Designing a minibinder against bacterial ribosome-binding factor A

The target, ribosome-binding factor A: MPERNAERTNRVAELIREFAAKFLARVDNHTSLITVTSASASPDLKRATIFITVMPEEKEEAVLKFVRRQRSELRGVLKKSMGIKTTPFVDFAIDKGEKNRQKIDELLRNG

The starting binder: SYKETIEDMLEYVEEAMNEGEDSEELKELLKMIKELQKMLENGVSEDDEDFMDLFDDAEDKFFELMEKLEQ

Predicted complex (target, then binder):
């Protein structure tokens, strides 16, 4: 039975999150902790955003530069792995909500 | 691959132009995409740092264009 567009979009986003996490674990430079927290896909599946947090925070700019360089290779991995008709262009962004939550949790543990 | 992604970006930009988009952002992006294609035609490797830098800049502008057109 065909899936509804919203269910398909959510399934694609979750697959992207999973593949992005595996991909980054493979290519990580080991100077910082990069965590993929979520992904979203546009309703037309042309664009996806992968949300990350970076520890320590001062490495954020360098990590963003690093992951932006990886976008094309990740898209190639997604194209080969997912078997979907149209592979979204993928971008990375900082998960500001999760970044704030992790910072608060860190302060409470160290406090 | 970079070559495949460049071709896909060009297709998107050309579709937007056919639908009447004529922004400076689109024109600048098209110019960058054409430059990337010319570099590959001239034998520049996809591993070349100048190529990868231009590609990253083009892709950044591409996402900005997509976001704008979705509004």
């Amino acid at each position: 039975m065909p899936e509804r567009n919203a269910e398909r979009t959510n399934r694609v986003a979750e697959l992207i999150r999973e593949f992005a996490a595996k991909f980054l674990a493979r290519v990580d430079n080991h100077t910082s902790l990069i965590t993929v927290t979520s992904a979203s896909a546009s309703p037309d599946l042309k664009r996806a955003t992968i949300f990350i947090t970076v520890m320590p925070e001062e490495k954020e700019e360098a990590v963003l530069k690093f992951v932006r360089r990886q976008r094309s290779e990740l898209r190639g991995v997604l194209k080969k792995s997912m078997g979907i008709k149209t592979t979204p262009f993928v971008d990375f962004a900082i998960d500001k909500g999760e970044k704030n939550r992790q910072k608060i949790d860190e302060l409470l543990r160290n406090g | 691959s970079y070559k495949e992604t460049i071709e896909d970006m060009l297709e998107y930009v050309e579709e937007a132009m056919n639908e009447g988009e004529d922004s400076e952002e689109l024109k600048e992006l098209l110019k960058m995409i054409k430059e990337l294609q010319k570099m590959l035609e001239n034998g520049v490797s996809e591993d070349d740092e100048d190529f990868m830098d231009l590609f990253d800049d083009a892709e950044d502008k591409f996402f900005e264009l997509m976001e704008k057109l979705e509004q």

Every structure and effect described here is a computed prediction, and none has been confirmed by experiment.

What happens when the starting binder, the first template, receives D60L?

Result: The calculation strongly disfavors it. D60, on the binder's third helix, forms a salt bridge with target R71, and with leucine there no reliable complex is predicted. Leucine cannot pair with arginine's charge, which suggests that this bridge helps hold the binder in place.

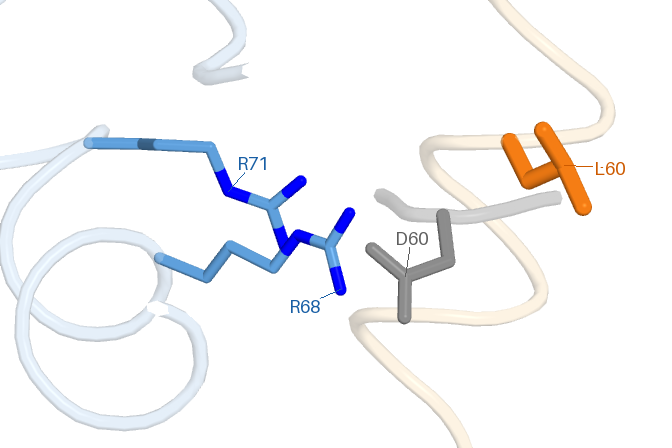
D60L beside target R68 and R71, with the old side chain gray, the new one orange and target residues blue. Here and below, any dashes link polar atoms that lie close in one sampled model; only those that persist from model to model count as bonds in the text.

How do E49A, D53E and F63N, all on the third helix, fare together?

Result: This design is disfavored. Binder positions 49 and 53 both lose their salt bridges to target R69. F63 lies against target R47, R71, F89, V90 and D91, whereas the smaller asparagine reaches only D91. Either kind of loss could be responsible.

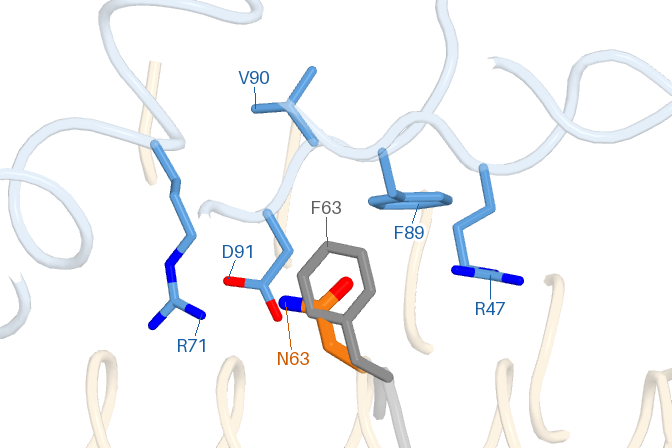
F63N with target R47, R71, F89, V90 and D91.

What does D8Y do in the binder's first helix?

Result: The mutation is disfavored by the calculation. Tyrosine still touches target F89 but gives up aspartate's salt bridges to R75 and K79. Binder S1 and T5 also lose hydrogen bonds to target S72, and binder M9 leaves F89. A bulky, neutral ring seems a poor match for this positive patch.

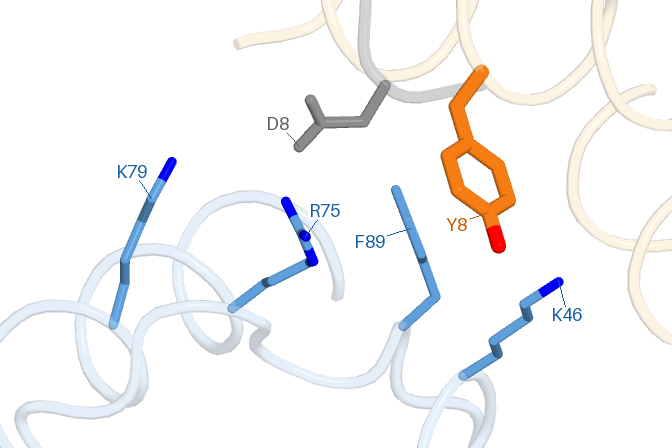
D8Y with target K46, R75, K79 and F89.

What is the effect of F62L on the third helix?

Result: The calculation favors it, and it becomes the template. Leucine rests against target F89 as phenylalanine did, and binder E15 gains a salt bridge to target K46. The smaller hydrophobic side chain may let the helices settle better, though the local contacts alone do not explain the gain.

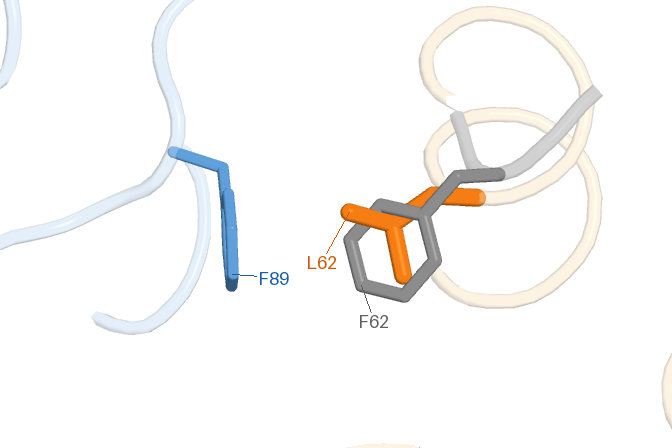
F62L next to target F89.

How does the new template respond to F55H with F63D?

Result: The calculation is essentially indifferent, so the template stays. H55 only grazes target S72. D63 trades the ring's broad contact for a salt bridge to target R47, while sitting near the like-charged D91. Binder E67 also pairs with R47, but binder E59 and D60 lose bridges to target R71 and R68, respectively. Gains and losses may cancel.

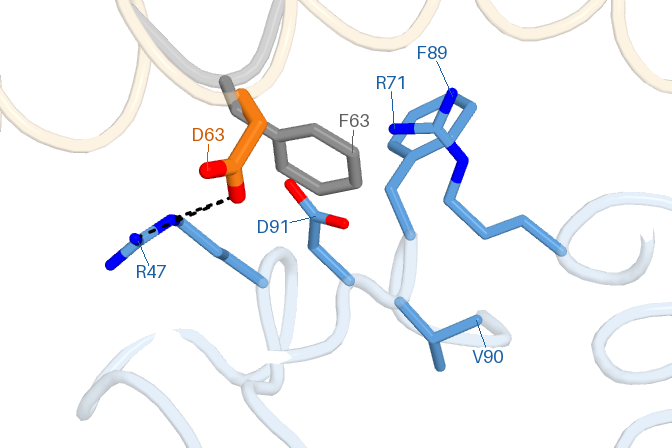
F63D with target R47, R71, F89, V90 and D91.

What follows from combining Y12E, E49D and F63K?

Result: The combination is strongly disfavored, despite new salt bridges from binder E12 to target K46 and from binder K63 to target D91. Lysine lacks the ring's other contacts, and binder D49 no longer holds target R69. Added charge pairs evidently do not guarantee a better predicted interface.

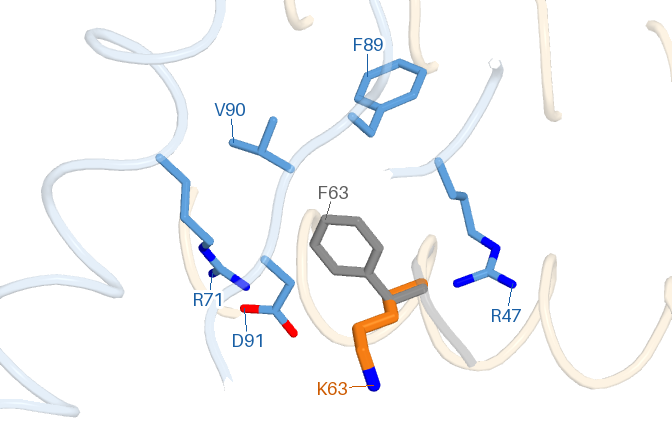
F63K with target R47, R71, F89, V90 and D91.

Where do T5L and E70Y, near opposite ends of the binder, lead?

Result: They lead to a strongly disfavored design. Leucine touches target S72 and R75, but loses threonine's hydrogen bond to S72 and its contact with F89. Y70 finds no lasting partner, whereas E70 pairs with target R47. Both lost polar interactions may matter.

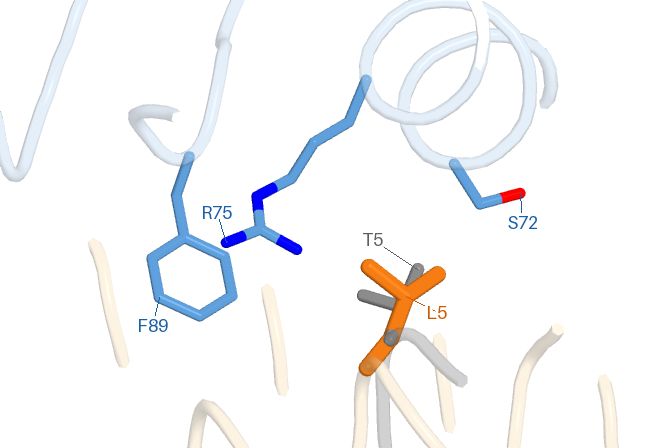
T5L with target S72, R75 and F89.

How does E59Q paired with F63M compare with the template?

Result: The calculation disfavors the pair. Q59 stays against target R71 without the salt bridge. M63 keeps target R47, F89 and D91 but loses R71 and V90, perhaps because a flexible chain covers this strand surface less fully than a flat ring.

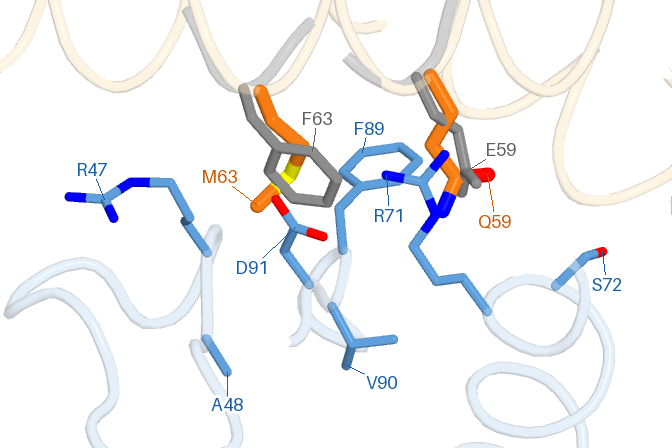
F63M and E59Q with target R47, R71, F89, V90 and D91.

What about E4H together with F63E?

Result: This design is heavily disfavored. H4 loses glutamate's salt bridge to target K79, and binder D56 loses its hydrogen bond to the backbone of target R71. E63 pairs with target R47 near D91, much as D63 did without an overall penalty, so the difference may lie in the other losses or in glutamate's extra length.

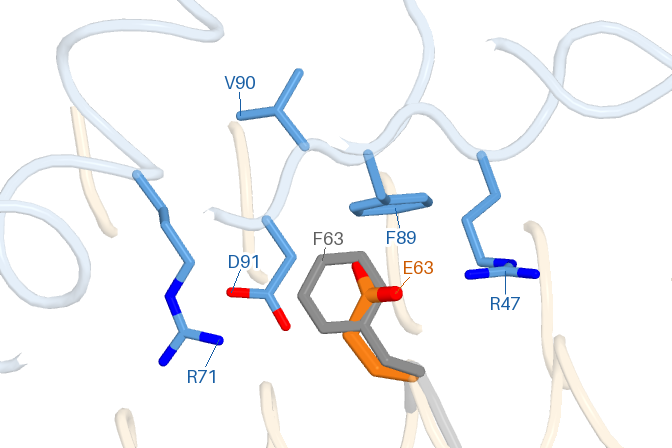
F63E with target R47, R71, F89, V90 and D91.

What comes of making T5D, M52A and D56N at once?

Result: The trio is favored by the calculation and carried forward as the template. D5 keeps threonine's contacts with target S72 and F89 and adds a salt bridge to R75, a plausible source of the gain. A52 lets go of target R69. N56 gives up salt bridges to target R68 and R69 but makes backbone hydrogen bonds with R68 and R71. The individual contributions cannot be separated.

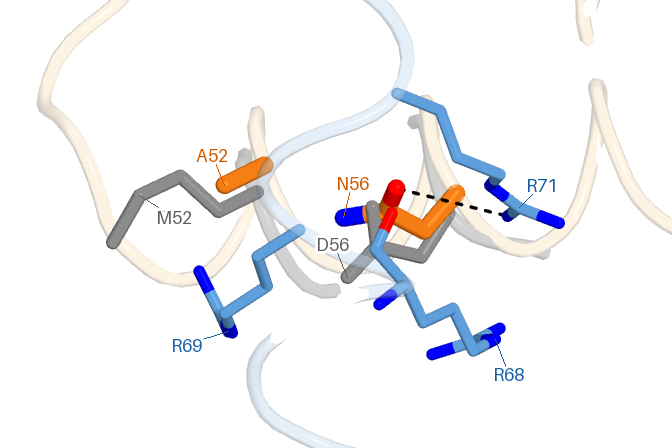
D56N and M52A with target R68, R69 and R71.

How does this template take Y12L, D60Y and F63H?

Result: The calculation strongly disfavors them, and no dependable binding pose emerges. In the template, Y12 leans on target K46, D60 pairs with target R68 and R71, and F63 covers the target's strands. The outcome echoes D60L, although all three mutations could contribute.

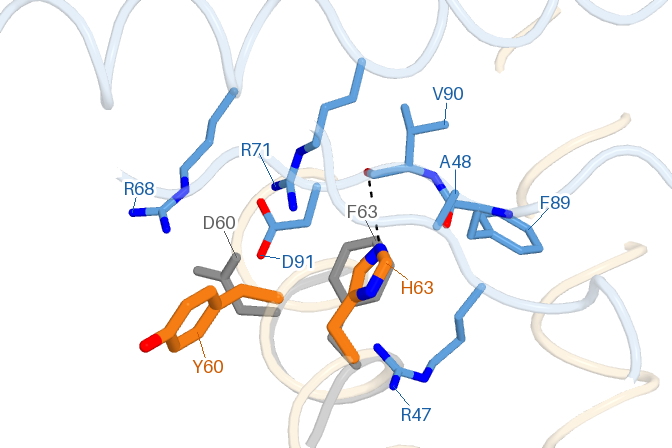
F63H and D60Y with target R47, R68, R71, F89, V90 and D91.

What happens with M9R plus E70A?

Result: Together they are strongly disfavored. R9 still touches target F89 but brings a positive charge close to target R75, and binder D5 slips off F89. A70 cannot keep the salt bridge to target R47. Repulsion and the missing bridge are both plausible causes.

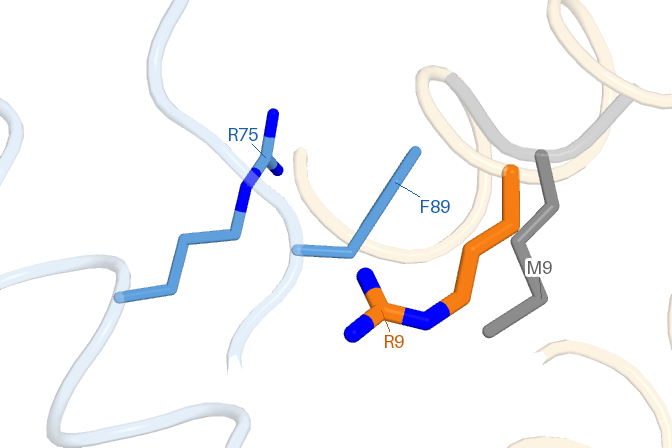
M9R with target R75 and F89.

How do D5L and F63T fare?

Result: This pair is also heavily disfavored, and the complex cannot be modelled with confidence. Leucine cannot supply D5's polar bonds to target S72 and R75, and threonine is probably too small to span the surface under F63.

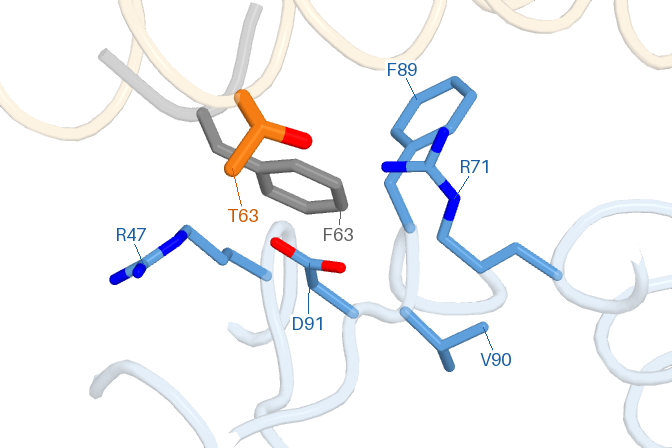
F63T with target R47, R71, F89, V90 and D91.

What is the outcome of Y2D, L62Y and M66R?

Result: The calculation strongly disfavors the set and finds no trustworthy pose. In the template, Y2 touches target S72, L62 touches target F89, and M66 lies against target K46 and R47. Arginine may be repelled by those two positive residues, and tyrosine may crowd F89, but neither idea is tested alone.

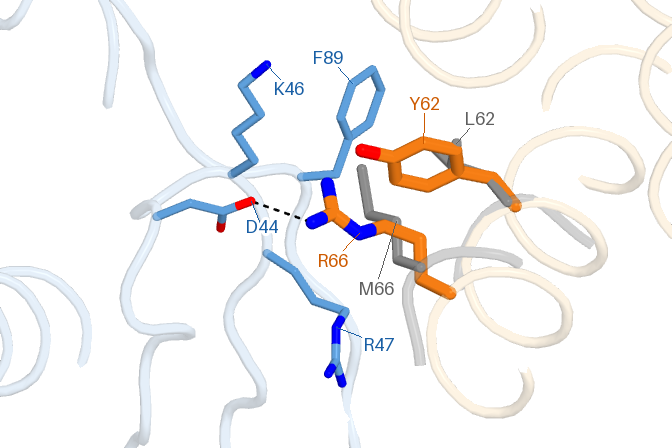
M66R and L62Y with target D44, K46, R47 and F89.

What do Y2K and E59L do together?

Result: The calculation favors this design, which becomes the template. K2 only brushes target S72. L59 loses glutamate's salt bridge to target R71, yet stays against that arginine and also reaches F89. The added hydrophobic contact, which glutamine did not make, may outweigh the lost charge pair, though Y2K could also contribute.

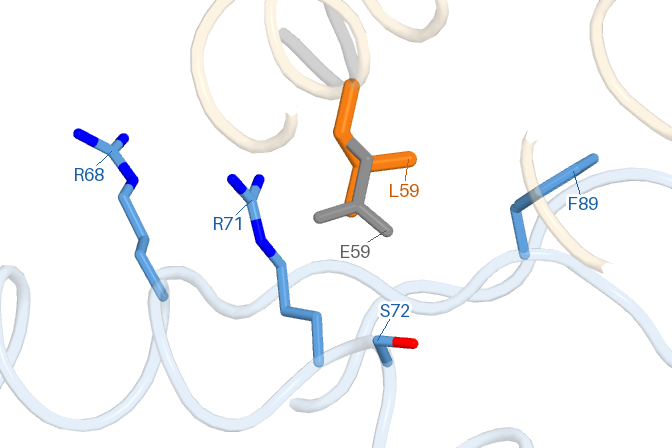
E59L with target R68, R71, S72 and F89.

How does D8E combined with D60P turn out?

Result: It is strongly disfavored. E8 preserves aspartate's contacts with target R75, K79 and F89, while P60 loses the salt bridge to target R71 and hardly meets it. Proline also tends to disrupt helices, making D60P the likelier cause.

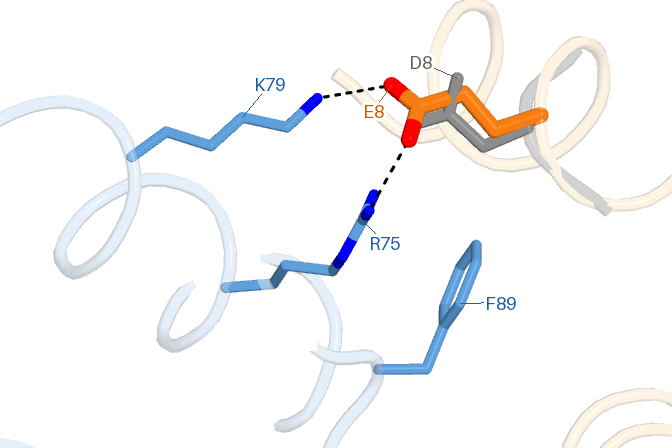
D8E with target R75, K79 and F89.

The best design carries Y2K, T5D, M52A, D56N, E59L and F62L, and the calculation strongly favors it over the start.

Its sequence: SKKEDIEDMLEYVEEAMNEGEDSEELKELLKMIKELQKMLENGVSEDDEDFADLFNDALDKLFELMEKLEQ

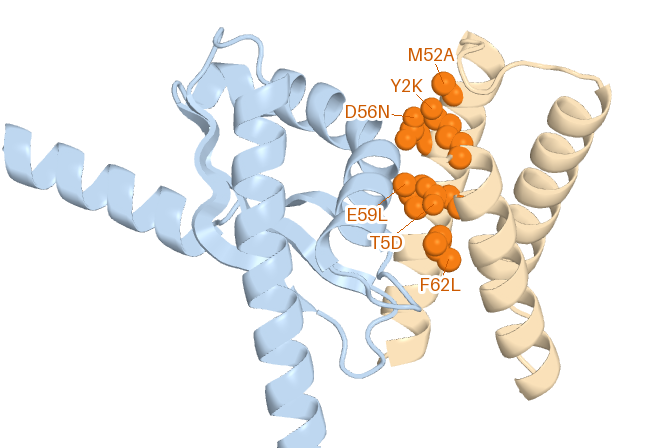
The whole final complex, with the target pale blue, the binder pale orange and side chains that differ from the start as orange spheres.

Against this target, the predictions favor a hydrophobic center ringed by acidic side chains. Binder M9, L59, L62 and F63 gather around target F89, while binder Y12 and M66 rest on target K46. Leucine suits positions 59 and 62. No design replacing F63 is favored, although it is never changed alone and one design with aspartate there holds level.

Around that center, the predictions favor acids facing the target's positive residues: binder D60 with target R71, D5 and D8 with R75, E4 and D8 with K79, E15 with K46, and E70 with R47. The single mutations make the clearest case for D60 and D8. Binder position 5 appears to need a small polar side chain that can hydrogen-bond to target S72, whereas the contacts with target R69 seem dispensable.

The predictions argue against uncharged replacements at binder positions 8 and 60. More tentatively, since the evidence comes from combined mutations, they also argue against leucine at 5, removing the acid at 4 or 70, and placing arginine at 9 or 66, beside the target's own positive charges.